# Interface replacements in a nanobody against UPF0225 protein HMPREF9710_00900

The nanobody covered a set of strands and flanking loops on its target, the UPF0225 protein HMPREF9710_00900 from Pseudomonadota. This surface combined aromatic and aliphatic side chains, an exposed strand edge and an acidic loop.

Target sequence: MSTRPTSPCPCGGPAFAQCCGPYLAGAALPPTAETLMRSRYTAFTLKDESYLVATWHPSTRPQEAIIDESEPMRWLGLEIKTALRLRQRKAELPDDPEQDPNRINEDSVEFVARFKVGGRAHRLHEVSRFVREPGPDGALRWFYLDGSFPDKK

Starting nanobody: DVQLVESGGGLVQPGGSLRLSCAASGFTIRKYNVGWFRQAPGKEREFIGAIFRIGMVIWYAYSEKGRFTISRDNSKNTLYLQMNSLRPEDTAVYYCAADKDGHPDPDDFDYWGQGTLVTVSS

A model of the two together, with the target as the first chain:
Amino acid sequence: MSTRPTSPCPCGGPAFAQCCGPYLAGAALPPTAETLMRSRYTAFTLKDESYLVATWHPSTRPQEAIIDESEPMRWLGLEIKTALRLRQRKAELPDDPEQDPNRINEDSVEFVARFKVGGRAHRLHEVSRFVREPGPDGALRWFYLDGSFPDKK
Amino acid sequence: DVQLVESGGGLVQPGGSLRLSCAASGFTIRKYNVGWFRQAPGKEREFIGAIFRIGMVIWYAYSEKGRFTISRDNSKNTLYLQMNSLRPEDTAVYYCAADKDGHPDPDDFDYWGQGTLVTVSS
């Protein structure tokens, strides 16, 4: 099921046609890890399993179905935490001796996604890792790798 | 009754590989958050990684990325931990754990197995 072009994008961005729609349709590749993360959230809300599989790095991709339609659940919203990206962008100096040579092809996005299952609200708070690699057609694109918990007390 | 039974531990040489299994009964593992922890002698239990039921998201402790892989076989109701490039520091009792809540948090696992010992020694 797809979202209509004029509907607000599930990820919280502008209208679907100007936000995640082109990425889910395959008309464009997400240009950043954040854009990919938003498009994957939208794909979860629309139950677009093929998009989720295609954007998941093969080394970490699940061996089973990603979407479980047997459990009634509903995504309630997405909030991107931006501090990590700002610190990484400040380290983008050429020839910076502290810069990992693979940093331009690696990124992380911290977010909170809220959802409802069985009448109860829950939250998924994740730092997601992404890598940029050639896809099947040879073009560079971002892939989701895995997640981790943010630091907690 | 929820039960988790780990197996596959033993003695292995440094650089070796080992696969641990966690057989679950009394519940369907696809409907739970499931994960692996370990406790070395004299240390606190530490999180290795988990599969969370919402979104099939797999989380790993940062220090274990690349050497350990978590997977499961829902038809056998079994969780696995594949450990490669083992080091003496990996010597520990390994536990599998499960949590029914949809809230993914490594501190909130309610059900635990008895553990299986892995010894990495030359």

All structures and binding effects were computed, and experiments might show otherwise. Numbering is sequential along each chain, without an antibody scheme, and residues belong to the nanobody unless assigned to the target. Each variant was built on and compared with the template, the best design up to that point.

## I54M/G102I/P106G

In CDR2, I54 lay against target M73, W75 and F115. In CDR3, G102 grazed target F115 and H122, and P106 met target F149. Predicted binding was much weaker after the three replacements. The variant could not be placed reliably, so no contacts were available to explain the loss.

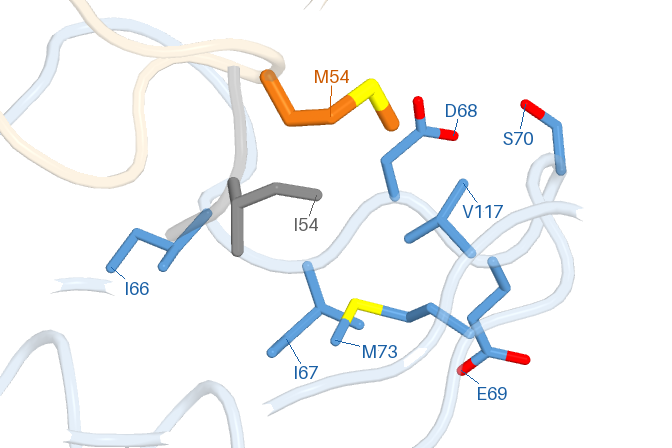
I54M, laid onto the template's pose near target I66, D68 and M73, with the old side chain gray, the new one orange and target residues blue. Only one of the repeated predictions is pictured each time, with dashes for its possible hydrogen bonds; some don't hold up in repeat predictions, and the text doesn't count them.

## R30L

R30 in CDR1 formed salt bridges with target E64 and D68 and hydrogen-bonded to the target A65 backbone. With leucine, predicted affinity decreased. L30 merely leaned on target E64, suggesting that the polar links to the acidic loop mattered in this template.

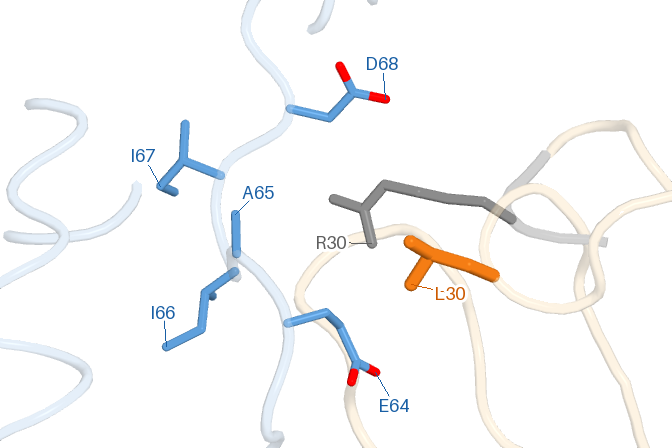
R30L beside target E64, A65 and D68.

## G102Y

Lacking a side chain, G102 in CDR3 only brushed target F115 and H122. Tyrosine was predicted to be beneficial and entered the template. It contacted target F115, V117 and H122 and hydrogen-bonded to target E71. The ring probably covered exposed nonpolar surface while its hydroxyl reached the acidic rim.

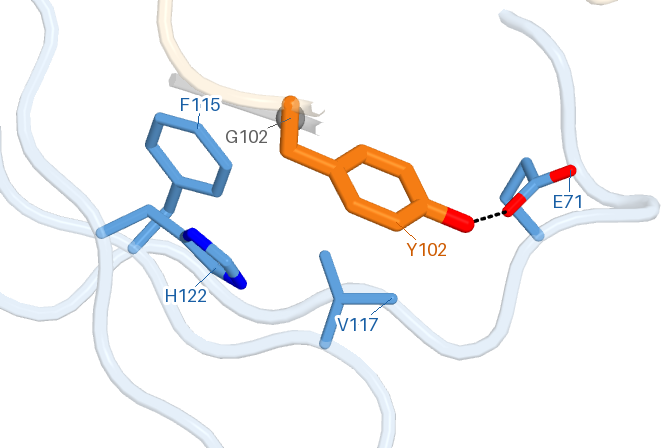
G102Y with target E71, F115, V117 and H122.

## M56H

M56 in CDR2 rested on target E64 and I66. The histidine variant came out ahead in the prediction and was kept. H56 touched target P62 and E64, while R30 lost its bond to the target A65 backbone. A compact polar ring may suit this loop, although the contacts offered no clear explanation.

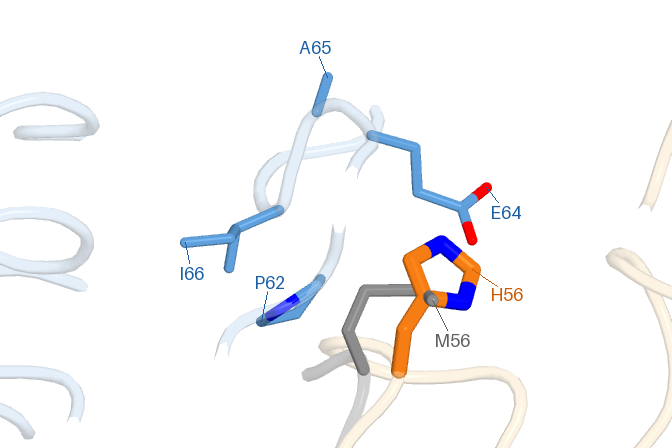
M56H near target P62, E64 and I66.

## V57W

V57 in CDR2 sat against target W56 and Y144. Tryptophan was expected to reduce affinity greatly. It kept both partners and added target F44 and L124, so contacts alone did not explain the result; the indole may have been too bulky.

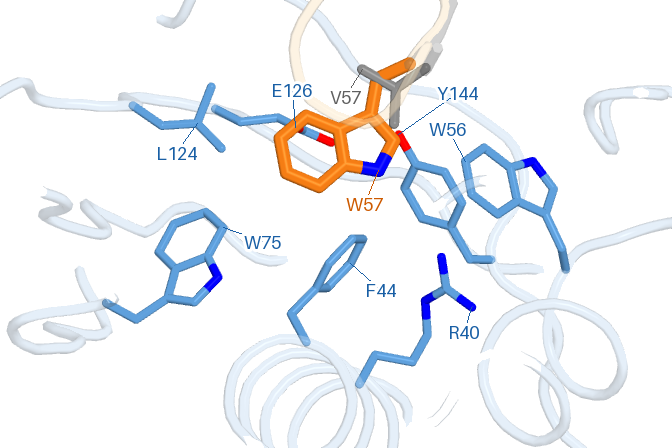
V57W among target F44, W56, L124 and Y144.

## Y102P/H103D/P104V

In CDR3, Y102 engaged target E71, F115, V117 and H122, H103 contacted target R123, and P104 skimmed target F149. This variant came out behind in the prediction. D103 hydrogen-bonded to target H122 and the R123 backbone, and V104 met target F149, but P102 did not reach target E71. Losing the tyrosine may have outweighed the additions, though no replacement was isolated.

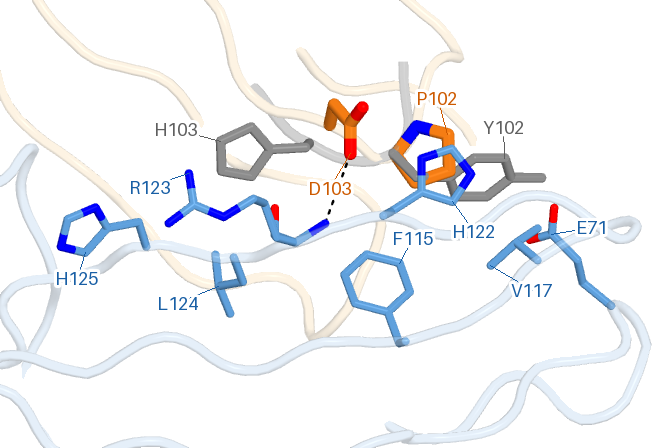
Y102P and H103D with target E71, F115, H122 and R123.

## F52I/H103D

F52 in CDR2 touched target F149, while H103 lay against target R123 and hydrogen-bonded to its backbone. Predicted affinity increased, and both replacements were carried forward. D103 formed a salt bridge with target R123, I52 lightly touched target L124, and I54 also reached that leucine. Charge pairing, repacking or both could have contributed.

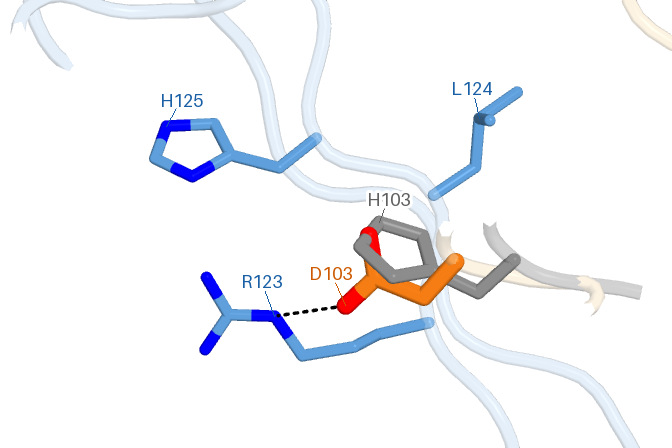
H103D beside target R123, L124 and H125.

## H56R/I58R

In CDR2, H56 contacted target P62, E64 and I66; I58 touched target T60 and paired backbone to backbone with target G147. Together, the arginines were predicted to be deleterious. R58 kept the isoleucine's contacts, and R56 added salt bridges to target E64 and D68 and a bond to the A65 backbone. These apparent gains left the result unexplained.

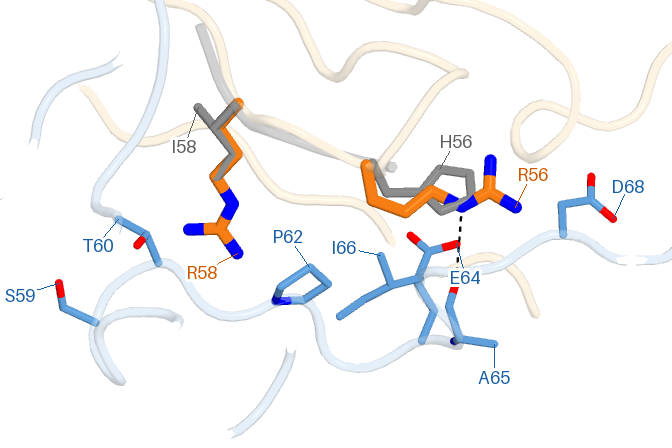
H56R and I58R near target T60, P62, E64 and D68.

## G55P/I58L/P106E

G55 in CDR2 made glancing contact with target F44, W56, P62 and I66. I58 engaged target T60 and G147, and P106 met target F149. Predicted affinity decreased sharply, and no dependable binding geometry emerged. Proline may have distorted CDR2, or glutamate may have been a poor partner for the target's aromatic ring.

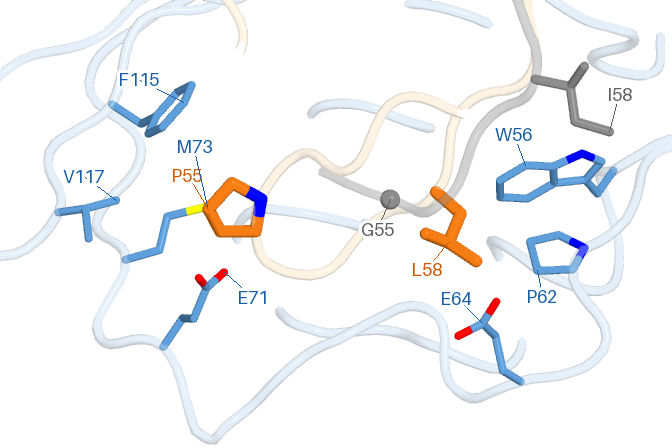
G55P and I58L, laid onto the template's pose, with target W56, P62 and E64.

## V57P/I58R/D108N

V57 lay on target W56 and Y144, I58 engaged target T60 and G147, and D108 in CDR3 had no consistent partner. Predicted binding was stronger, and this variant became the template. P57 retained both aromatic neighbors, R58 kept only the backbone bond to target G147, and N108 remained unpartnered. No new contact explained the gain; proline may have stiffened CDR2, but its effect was not isolated.

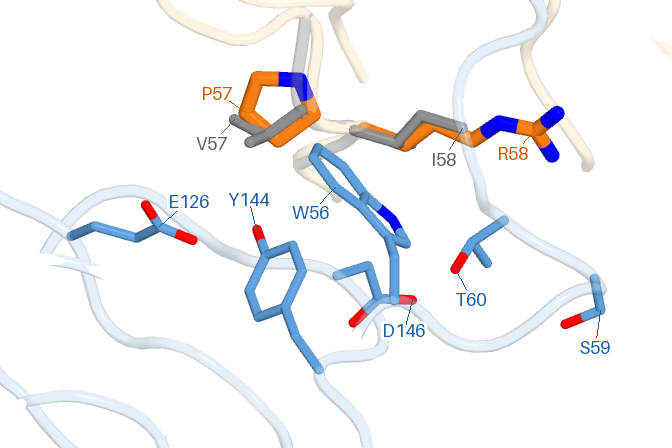
V57P and I58R with target W56, T60 and Y144.

## R30N/G55F

In this template, R30 formed a salt bridge only with target E64, and G55 sat loosely by target F44, W56, P62 and I66. The pair was predicted to be neutral and was not retained. N30 hydrogen-bonded to target E64, while F55 contacted target F44, I66, W75 and L124. This packing may have offset the loss of the salt bridge and of I54's contact with target W75.

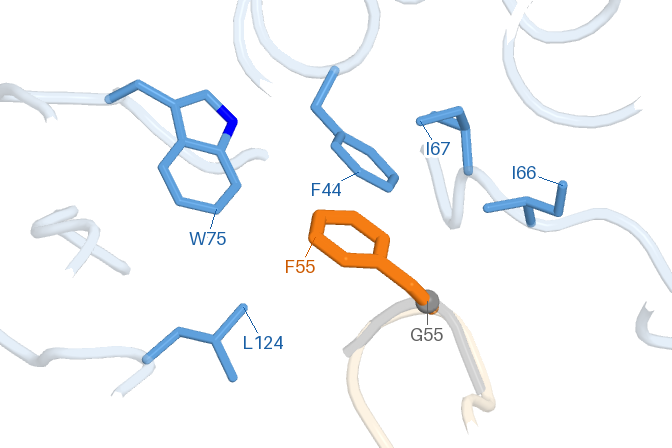
G55F among target F44, I66, W75 and L124.

## W59L/P106Y

W59 in CDR2 spanned target L124, E126 and G147 through F149, hydrogen-bonding to E126; P106 also touched target F149. The variant came out far behind in the prediction. The nanobody shifted, leaving L59 in marginal contact with target W56 and T60, although Y106 still met target F149. Leucine probably could not replace the broad indole, but either replacement might have contributed.

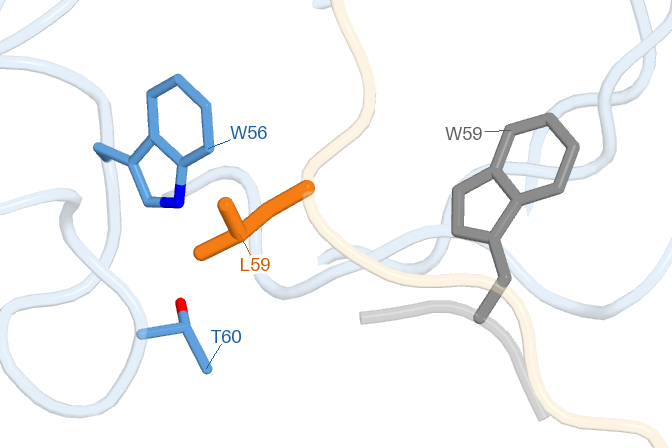
W59L near target W56 and T60, with the template laid onto the variant's pose.

## R30L/R58Q/Y102K

R30 paired with target E64, R58 bonded to the target G147 backbone, and Y102 engaged target E71, F115, V117 and H122. The combination was predicted to be strongly deleterious. L30 touched target E64, Q58 met target E126 and G147, and K102 formed a salt bridge with target E71 but lost F115. The pose moved and I54 left target M73 and W75, suggesting that lost nonpolar packing outweighed the new charge pair.

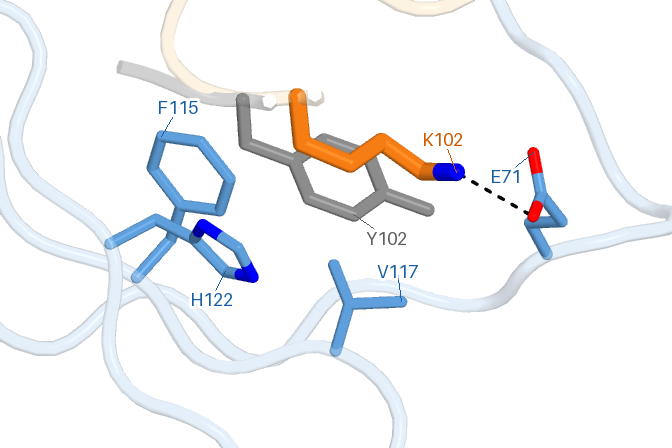
Y102K with target E71, F115, V117 and H122.

## H56K/W59N/Y102N

H56 touched target P62 and E64, W59 covered the surface around target E126, and Y102 covered that around target F115. Predicted binding became far weaker. No trustworthy complex was obtained, plausibly because two large aromatic contacts were removed at once, although the lysine may also have mattered.

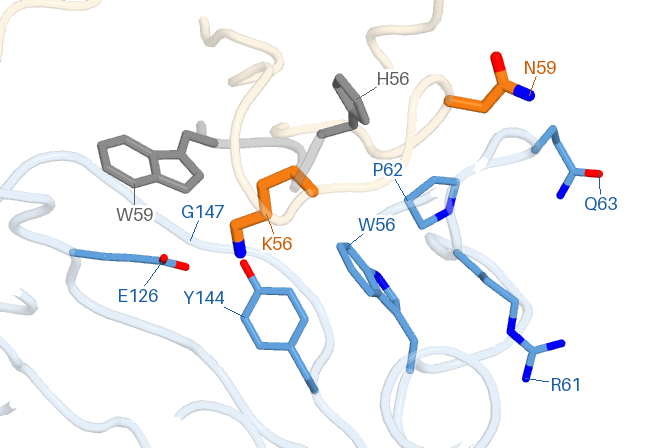
W59N and H56K, laid onto the template's pose, near target P62, E126 and G147.

## R30A/G55A/P57Q

R30 paired with target E64, G55 grazed the patch around target F44, and P57 rested on target W56 and Y144. Predicted affinity was essentially unchanged, and the template stood. A30 had no stable partner, A55 touched target F44 and W56, and Q57 added hydrogen bonds to target E126 and Y144. Gains and losses may have canceled, since W59 lost its own bond to target E126.

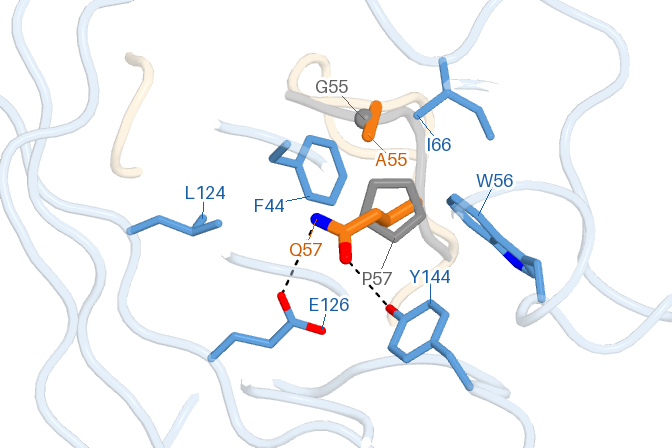
P57Q and G55A with target F44, W56, E126 and Y144.

## I54Y/D105Q

I54 lay against target M73 and W75, and D105 in CDR3 formed a salt bridge with target K152. These replacements were expected to reduce affinity substantially. Y54 kept target M73 but traded W75 for a hydrogen bond to target E71, and Q105 only brushed target F149. Framework Y62 also lost contacts with target F149 and D151. Both poorer packing and the missing charge pair were plausible causes.

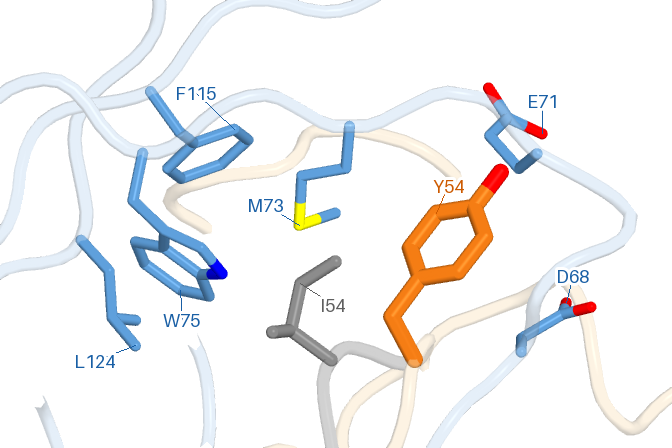
I54Y near target E71, M73 and W75.

## F52I/M56H/V57P/I58R/G102Y/H103D/D108N

The best design combined these retained replacements. Its modelled interface was confident, and its predicted binding was far stronger than that of the starting nanobody.

Final nanobody: DVQLVESGGGLVQPGGSLRLSCAASGFTIRKYNVGWFRQAPGKEREFIGAIIRIGHPRWYAYSEKGRFTISRDNSKNTLYLQMNSLRPEDTAVYYCAADKDYDPDPDNFDYWGQGTLVTVSS

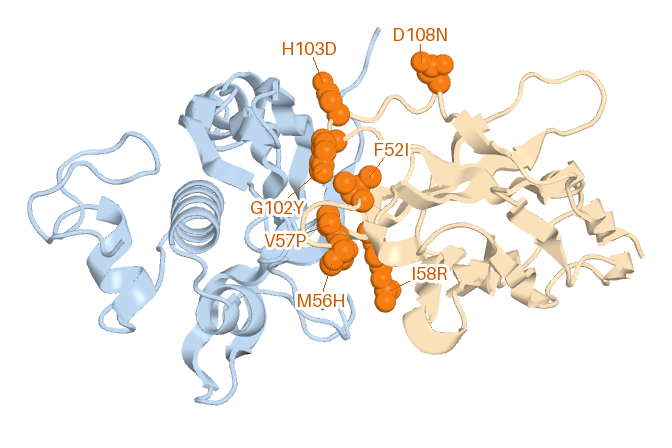
The final complex, with the target pale blue, the nanobody pale orange and side chains differing from the start as orange spheres.

The predictions favored aromatic side chains that both covered the target's strands and hydrogen-bonded to a glutamate: Y102 over target F115, V117 and H122, reaching E71, and W59 across target L124 and F149, reaching E126. Nonpolar I54 on target M73 and W75 and P106 on target F149 completed the packing, while the R58 and Y60 backbones paired with target G147. Evidence for I54, W59 and P106 came only from combined replacements.

Single replacements favored tyrosine over glycine at nanobody position 102, histidine over methionine at 56, and valine over tryptophan at 57, where proline and glutamine were also accommodated in combinations. At the rim, the preferred design matched charges, with R30, K31, R53 and R72 facing target E64, D68 and E71, and CDR3 aspartates facing target R123 and K152. R30 was replaceable without predicted cost when position 55 also gained a nonpolar side chain.

The predictions argued against great bulk at 57 and against combinations that removed I54, W59, Y102 or P106. Additional contacts or salt bridges did not by themselves ensure stronger predicted binding.